Designing a minibinder for a putative quinol monooxygenase

The target is a putative quinol monooxygenase from Sphingomonadales.

Target sequence: MAALGKIMEEEHPHYGLIGQIIAQPGQRAALAAILTESRARMPGNFVYLVGEDTANPDALWVVELWADRQAHAASLDLPQVAAAIDRGRPLIAGFGTRAEFTPVIDAPA

Starting binder sequence: SKEEALRRIVKQFFIDELREFFRKLRRDPSLRKTADELEAMILSNLRDFLAPYYDEDTVRENERFVRELFGGLRPEIEEHLAQ

Predicted structure:
Amino acid sequence: MAALGKIMEEEHPHYGLIGQIIAQPGQRAALAAILTESRARMPGNFVYLVGEDTANPDALWVVELWADRQAHAASLDLPQVAAAIDRGRPLIAGFGTRAEFTPVIDAPA
Amino acid sequence: SKEEALRRIVKQFFIDELREFFRKLRRDPSLRKTADELEAMILSNLRDFLAPYYDEDTVRENERFVRELFGGLRPEIEEHLAQ
């Protein structure tokens, strides 16, 4: 168990990902609702943002920042997340861009 | 295992709860609680988080785990609450 002081000092994400989900025609709004509903409490999550692509009316972007890769992996086993994935699957036509990254943290002044 | 995965989630849940509470307390001292009140709040939030999806035995097991985590940090928590 990390000391409380370490817990209070470590308030930044170490793992990020961005992905594009292509909805079936006419289903983007319904899919977005399901994805935002699934953003119920996710331990270790710093950011979960769903955005509508401005050029492709079927495309959604999902941007996520997490404490670490393991916190993201653990989130996929949460029942509410799994249920949302099952509900959303029929509305998905495909996937576009996907990338993982390590957030850059500014050095102290 | 699924049990080990849930334990990791619950530990992170506990960490997030402490961090968020002290962050809020720093901005608004009226939110101050005793250590016992803080522990009760965290356990209540944990139950709300788990109970829709896990059976009662699993919820109680993880409440016990969080009590142990809180107990291990209690002196430090009390010190921060006094600030």
């Amino acid at each position: 168990m990390a000391a409380l002081g370490k817990i209070m000092e470590e308030e930044h994400p170490h793992y990020g990902l961005i992905g594009q989900i292509i909805a079936q025609p006419g289903q983007r709004a319904a899919l977005a609702a399901i994805l935002t509903e699934s953003r119920a409490r996710m331990p270790g999550n710093f950011v979960y943002l769903v955005g509508e692509d401005t050029a492709n009316p079927d495309a959604l972007w999902v941007v996520e920042l997490w404490a670490d890769r393991q916190a993201h992996a653990a989130s996929l086993d949460l029942p509410q997340v799994a249920a949302a994935i099952d509900r959303g699957r029929p509305l998905i036509a495909g996937f576009g861009t996907r990338a993982e990254f390590t957030p850059v943290i500014d050095a102290p002044a | 295992s699924k049990e080990e995965a849930l334990r990791r989630i619950v530990k992170q849940f506990f960490i997030d709860e402490l961090r968020e509470f002290f962050r809020k307390l720093r901005r608004d001292p009226s939110l101050r609680k005793t250590a016992d009140e803080l522990e009760a709040m965290i356990l209540s939030n944990l139950r709300d988080f788990l109970a829709p999806y896990y059976d009662e035995d699993t919820v109680r097991e993880n409440e016990r785990f969080v009590r142990e985590l809180f107990g291990g940090l209690r002196p430090e928590i009390e010190e921060h609450l006094a600030q």

Every structure and every effect on binding described here is a computed prediction, and none has been measured.

1. Should I prioritize p.Tyr53Ser over the starting binder, which is the first template? There is no particular reason to, as predicted binding is about the same. In a binder loop, Tyr53 lies against the target's Pro79 and Gln80, while the smaller serine reaches only Pro79. The ring's contact with Gln80 seems dispensable. The template stays.

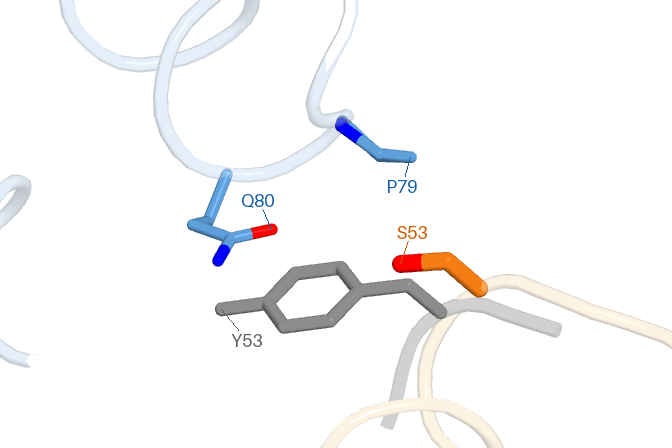
The p.Tyr53Ser change beside target Pro79 and Gln80, with the old side chain gray, the new one orange and target residues blue. Dashes in these pictures mark polar contacts in a single prediction; some don't hold up in repeat predictions, and the text doesn't count them.

2. After p.Gln12Asn + p.Glu76Ser, how well is the binder expected to bind? Probably better than before. In the binder's first helix, Asn12 keeps glutamine's contacts with target Pro43 and Gly44. In its third, Ser76 still touches target Leu4, though without glutamate's hydrogen bond to that backbone. Elsewhere, binder Ala5 meets target Asp77, binder Phe22 reaches Leu4, and binder Arg19 trades a hydrogen bond to the target's Ile7 backbone for a salt bridge with Glu11. The shorter side chains may let the helices settle differently, but neither can be credited alone. This variant becomes the template.

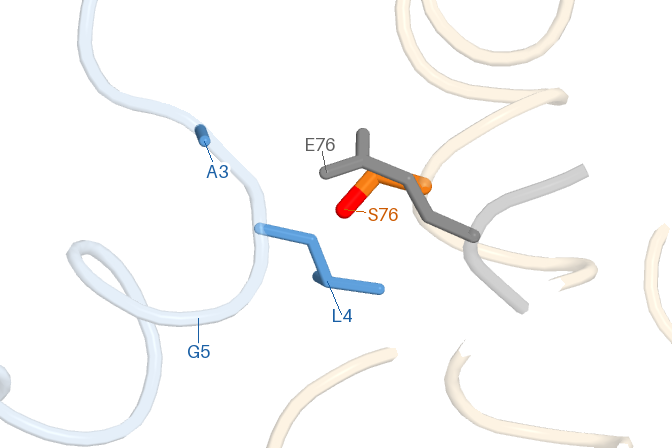
The p.Glu76Ser change near target Ala3, Leu4 and Gly5.

3. Is p.Arg8Asn + p.Phe49Trp something I'd regret ordering? Probably, since predicted binding is far worse. In the template, binder Arg8 touches target Gln70, and Phe49, on the binder's second helix, nestles against target Arg41, Pro43 and Leu78. The variant cannot be placed reliably on the target. Tryptophan may be too bulky for that site, though the loss of arginine could also contribute. Neither change is kept.

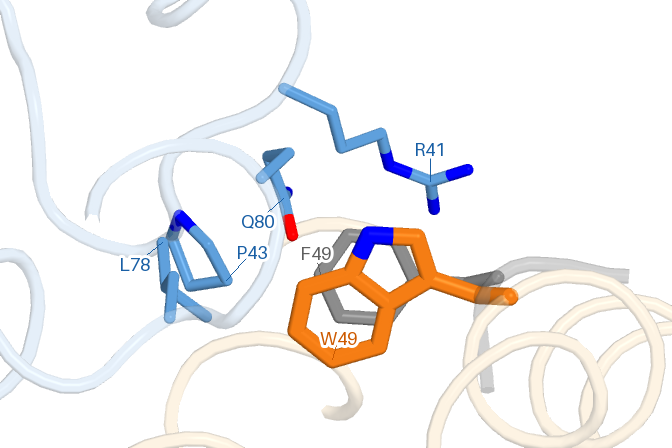
The p.Phe49Trp change among target Arg41, Pro43, Leu78 and Gln80.

4. Is the p.Phe13Tyr variant predicted to bind the target worse? Yes, worse. Phe13, on the binder's first helix, rests against Arg41 and Pro43 in a target loop. Tyrosine keeps the proline contact but meets Arg41 through a hydrogen bond instead of packing. A hydroxyl must give up water to enter an interface, and the new bond may not repay that cost. The template keeps Phe13.

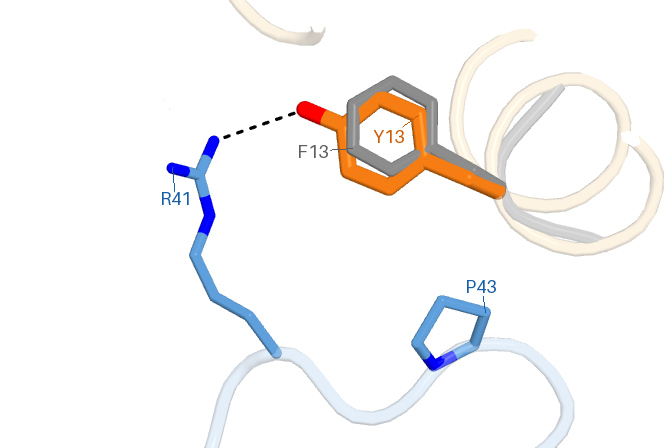
The p.Phe13Tyr change beside target Arg41 and Pro43.

5. Is this binder improved by p.Ile9Phe + p.Tyr53Leu? It appears not; predicted binding worsens greatly. Binder Ile9 normally fits among the target's nonpolar Pro43, Ala74 and Leu78, while Tyr53 covers Pro79 and Gln80. No dependable bound arrangement emerges for the variant. Since position 53 tolerates serine, crowding by the ring at position 9 is the likelier cause, although leucine could behave differently from serine. Both changes are dropped.

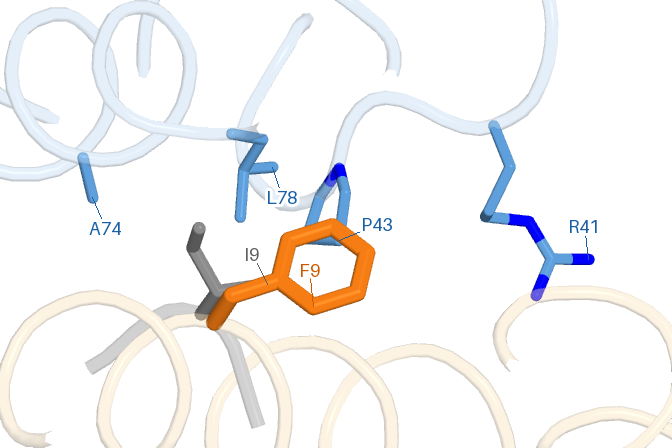
The p.Ile9Phe change among target Arg41, Pro43, Ala74 and Leu78.

6. In predicted binding, is p.Ile9Met + p.Arg19Trp an improvement or a regression over the template? A regression. Binder Met9 retains target Pro43 and Leu78 but misses Ala74. Further along the first helix, Trp19 touches target Met8 and Glu11 but cannot reproduce arginine's salt bridge with Glu11. The binder's Ala5, Asn12 and Tyr54 also lose contact with target Asp77, Gly44 and Pro79, respectively. Poorer nonpolar fit, the missing charge pair or both could be responsible. The template stands.

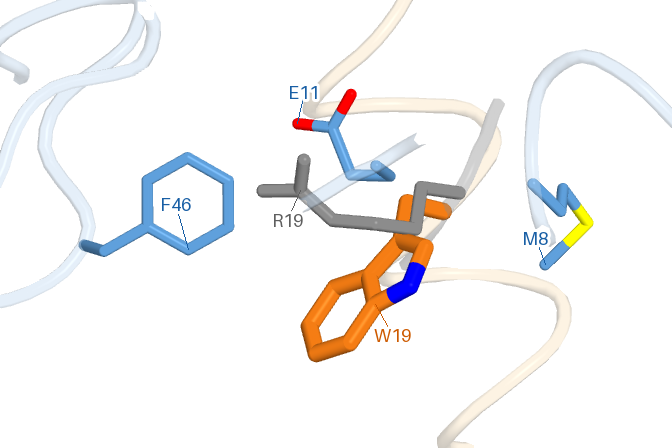
The p.Arg19Trp change near target Met8, Glu11 and Phe46.

7. Should I prioritize p.Arg8Ala + p.Asn12Gln when choosing which binders to make? No, deprioritize it; predicted binding falls. Binder Ala8 has no lasting contact with the target, whereas arginine reaches Gln70. Restoring Gln12 preserves the contacts with target Pro43 and Gly44, but binder Ala5 parts from target Asp77. Alanine may be too short to bridge the gap, or glutamine may undo part of the earlier gain. Neither is carried forward.

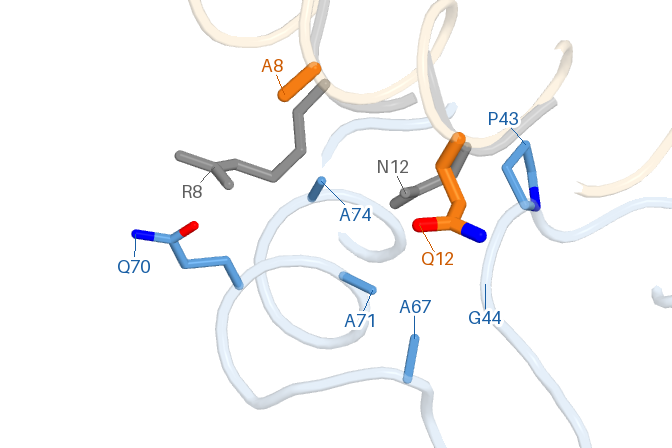
The p.Arg8Ala + p.Asn12Gln changes near target Pro43, Gly44, Gln70 and Ala74.

8. After p.Arg8Asn + p.Ile9Gln, how well is the binder expected to bind? Probably less well than before. Binder Asn8 only grazes target Gln70. Gln9 keeps isoleucine's neighbors, target Pro43, Ala74 and Leu78, and adds a hydrogen bond to the Ala74 backbone. Binder Ile15 gains target Glu11, while binder Ala5 and Tyr54 lose Asp77 and Pro79. A polar amide in a nonpolar site may cost more than its bond returns, and the fading contact at position 8 may add to that. The template is retained.

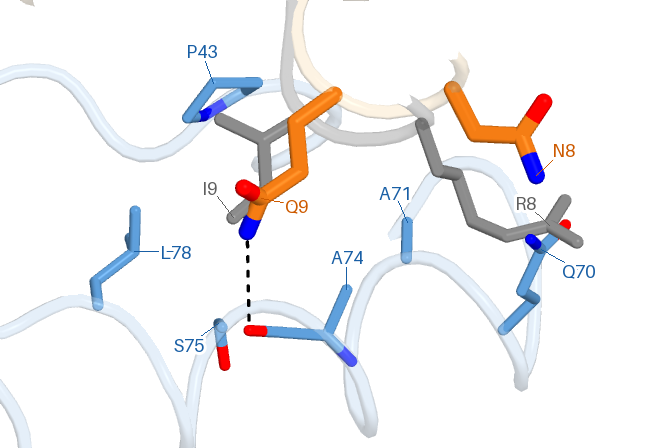
The p.Arg8Asn + p.Ile9Gln changes near target Pro43, Gln70, Ala74 and Leu78.

9. Is p.Arg8Ile something I'd regret ordering? No, it greatly improves predicted binding. Binder Ile8 keeps arginine's contact with target Gln70 and also reaches Ala74, a turn further along the same target helix. A branched nonpolar side chain plausibly covers this surface better than flexible, charged arginine, and alanine and asparagine scarcely engage it. As the only change, it earns the credit, and it joins the template.

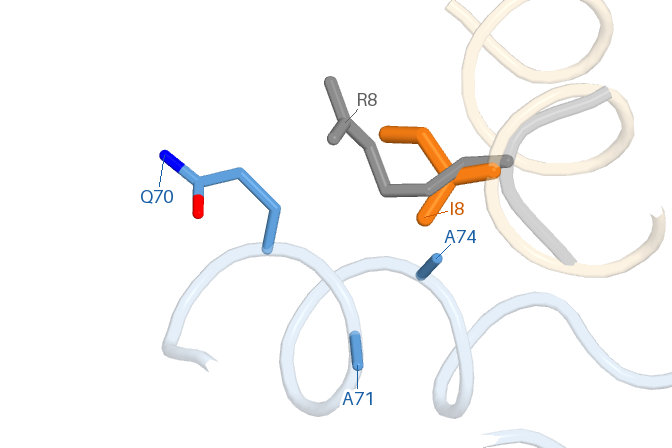
The p.Arg8Ile change beside target Gln70, Ala71 and Ala74.

10. Is the p.Asp16Tyr variant predicted to bind the target worse? Yes, much worse. Asp16, on the binder's first helix, hydrogen-bonds to the backbone of target Gly44. Tyrosine loses that bond and finds no stable contact in its place. Glycine leaves its backbone accessible, and a short carboxylate appears to suit it far better than a large ring. Asp16 stays.

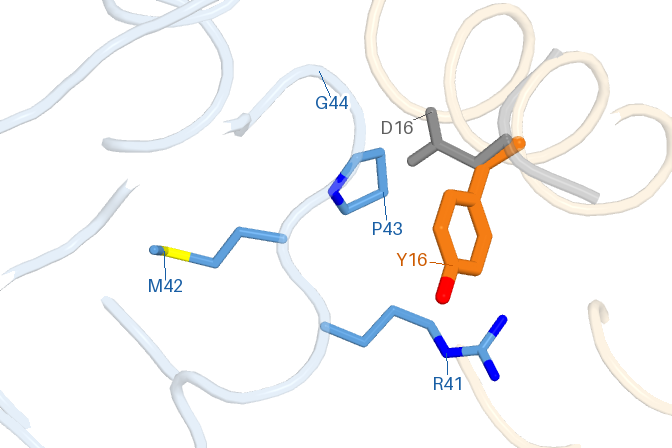
The p.Asp16Tyr change beside the target loop from Arg41 to Gly44.

11. Is this binder improved by p.Ile77Val + p.His80Leu? It appears not; predicted binding hardly moves. Both positions lie on the binder's third helix and touch target Leu4 before and after. Leu80 also reaches target Met1, but a hydrogen bond that binder Ser76 makes to the Leu4 backbone in the current template disappears. The gain and loss may cancel, or both may be minor. The template is unchanged.

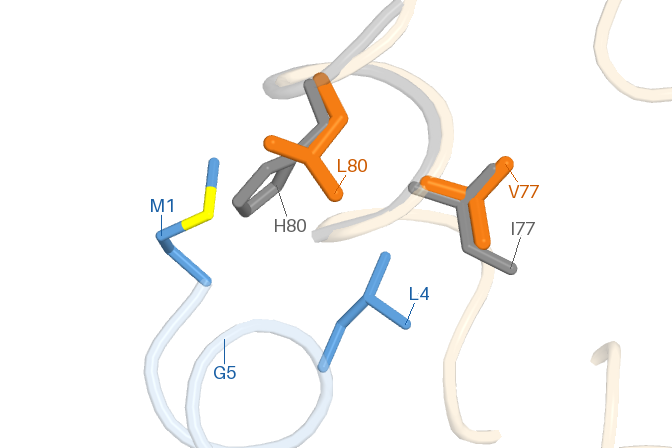
The p.Ile77Val + p.His80Leu changes near target Met1, Leu4 and Gly5.

12. In predicted binding, is p.Ala5Pro + p.Asp16Tyr an improvement or a regression over the template? A large regression. The template's Ala5 sits against target Ala74 and Asp77, and its Asp16 bonds to target Gly44, but the variant has no convincing placement. Proline can disturb a helix because it lacks a backbone hydrogen to donate. However, Tyr16 alone already causes a large predicted loss, so proline's share is unknown. Both changes are set aside.

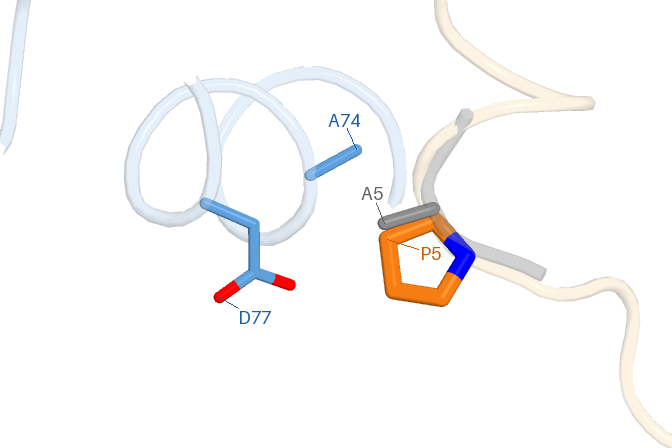
The p.Ala5Pro change beside target Ala74 and Asp77.

13. Should I prioritize p.Asn12Glu + p.Ile77Thr when choosing which binders to make? No; predicted binding falls sharply. Binder Asn12 ordinarily contacts target Pro43 and Gly44, and binder Ile77 contacts target Leu4. How the variant would sit is too uncertain to describe. Glutamate brings a charge to a spot where the contacted residues offer no opposite charge, and threonine makes a nonpolar contact more polar. Either could explain the loss, and neither is kept.

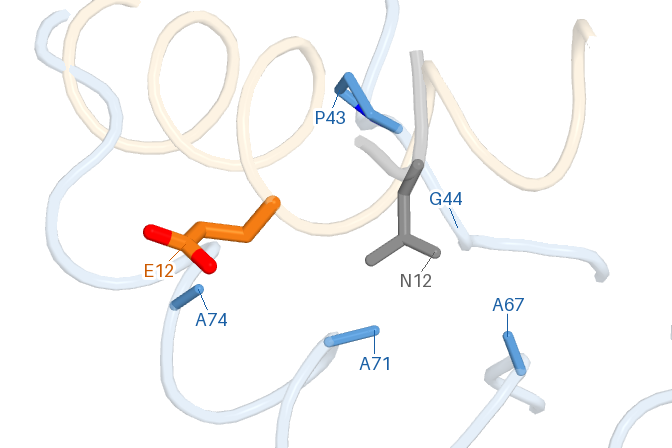
The p.Asn12Glu change, with the variant laid onto the template's pose, near target Pro43, Gly44, Ala71 and Ala74.

14. After p.Phe13Val, how well is the binder expected to bind? Probably less well than before. Binder Val13 still touches target Pro43 but no longer reaches Arg41. Taken with the tyrosine result, this suggests that the site prefers a side chain that is both large and nonpolar. Valine is also a poorer helix former. The template keeps its phenylalanine.

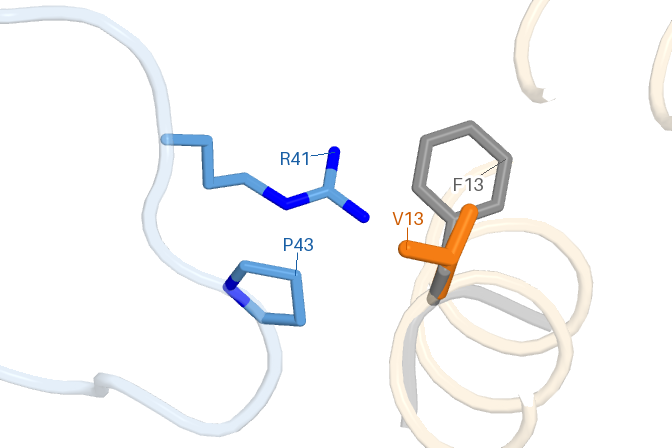
The p.Phe13Val change beside target Arg41 and Pro43.

15. Is p.Asp16Trp something I'd regret ordering? Probably, as predicted binding gets much worse. Binder Trp16 merely brushes target Arg41 and Gly44, and aspartate's hydrogen bond to the Gly44 backbone is gone. As with tyrosine, a large aromatic surface seems no substitute for a short, well-placed hydrogen-bond acceptor. Asp16 remains in the template.

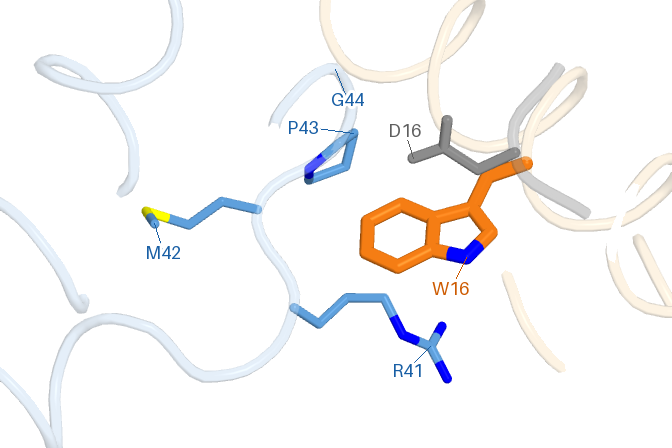
The p.Asp16Trp change beside the target loop from Arg41 to Gly44.

16. Is the p.Asn12Asp + p.Glu17Arg variant predicted to bind the target worse? Yes, far worse. Binder Asp12 keeps target Pro43 but loses Gly44. On the same helix, Arg17 gives up glutamate's salt bridge with target Arg41 and makes no consistent contact. Binder Phe13 and Phe49 lose Arg41 too. Repulsion between the arginines is plausible, but so is a penalty for another acid at position 12. Neither change is adopted.

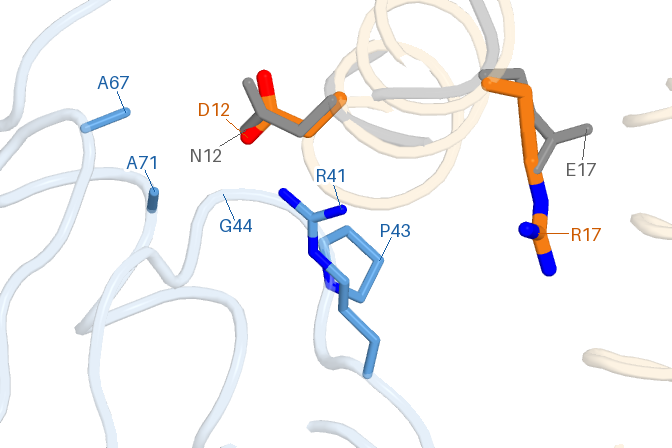
The p.Asn12Asp + p.Glu17Arg changes near target Arg41, Pro43 and Gly44.

17. Is this binder improved by p.Ala5Ser + p.His80Tyr? It appears so; predicted binding rises. Binder Ser5 keeps alanine's contacts with target Ala74 and Asp77 and adds a hydrogen bond to Asp77. Binder Tyr80 extends histidine's contact with target Leu4 to Gly5 and Met8. Binder Arg19 also settles against target Ile7 and Met8, regaining its bond to the Ile7 backbone. Both the serine hydroxyl and the larger ring could help, and their effects cannot be separated. This variant becomes the template.

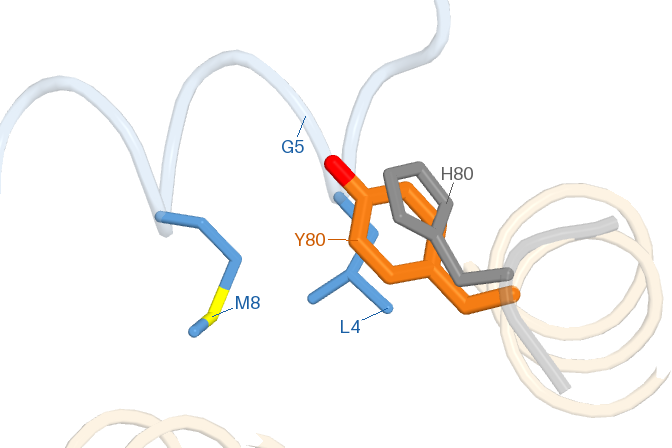
The p.His80Tyr change beside target Leu4, Gly5 and Met8.

18. In predicted binding, is p.Glu17Tyr an improvement or a regression over the template? Neither; it performs on par. Binder Tyr17 has no persistent target contact, so the salt bridge with target Arg41 vanishes, as do the contacts of binder Phe13 and Phe49 with that residue. The contacts do not explain why this costs so little. It does suggest that losing Arg41 contacts is not the whole reason for the earlier setbacks at positions 13 and 17. The template keeps Glu17.

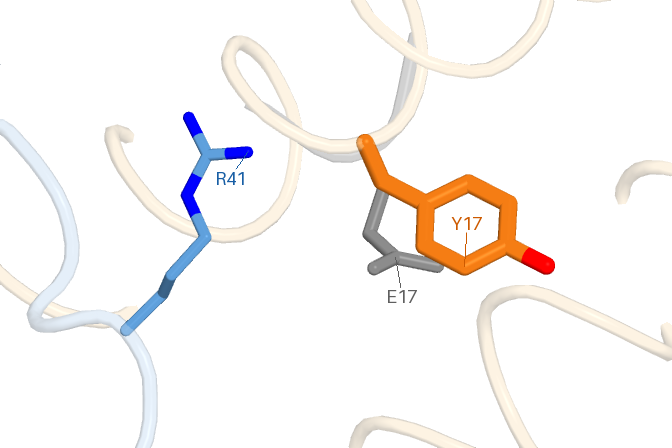
The p.Glu17Tyr change beside target Arg41.

The best design overall is variant 17, which carries p.Ala5Ser + p.Arg8Ile + p.Gln12Asn + p.Glu76Ser + p.His80Tyr. It is predicted to bind far better than the starting binder, and its interface is modelled with confidence.

Final binder sequence: SKEESLRIIVKNFFIDELREFFRKLRRDPSLRKTADELEAMILSNLRDFLAPYYDEDTVRENERFVRELFGGLRPSIEEYLAQ

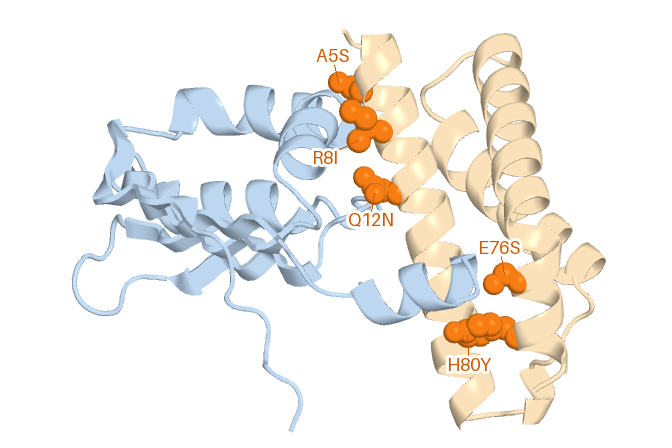
The final complex, with the target pale blue, the binder pale orange and the side chains that differ from the start shown as orange spheres.

For this target, the predictions favor a first helix that fits nonpolar side chains against Pro43, Gln70, Ala74 and Leu78 and offers a short acceptor to the Gly44 backbone. The clearest evidence, from single changes, supports branched Ile8, aromatic Phe13 and acidic Asp16 on the binder. Paired changes lend weaker support to the binder's nonpolar Ile9 and Phe49, a small neutral amide at 12 and a serine at 5 facing target Asp77. Around the target's N-terminal helix, the favored design uses Arg19 to bond to the backbone, with Ser76, Ile77 and Tyr80 gathered around target Leu4. Binder positions 17 and 53 appear more forgiving.

The predictions disfavor large rings at binder position 16 and either tyrosine or valine at 13. Acids at 12, arginine at 17, tryptophan at 19 or 49, proline at 5, threonine at 77, alanine or asparagine at 8 and the replacements tried for Ile9 also deserve caution, though each appears only alongside another change. An added hydrogen bond does not guarantee better predicted binding, especially where it brings a polar group into a nonpolar contact.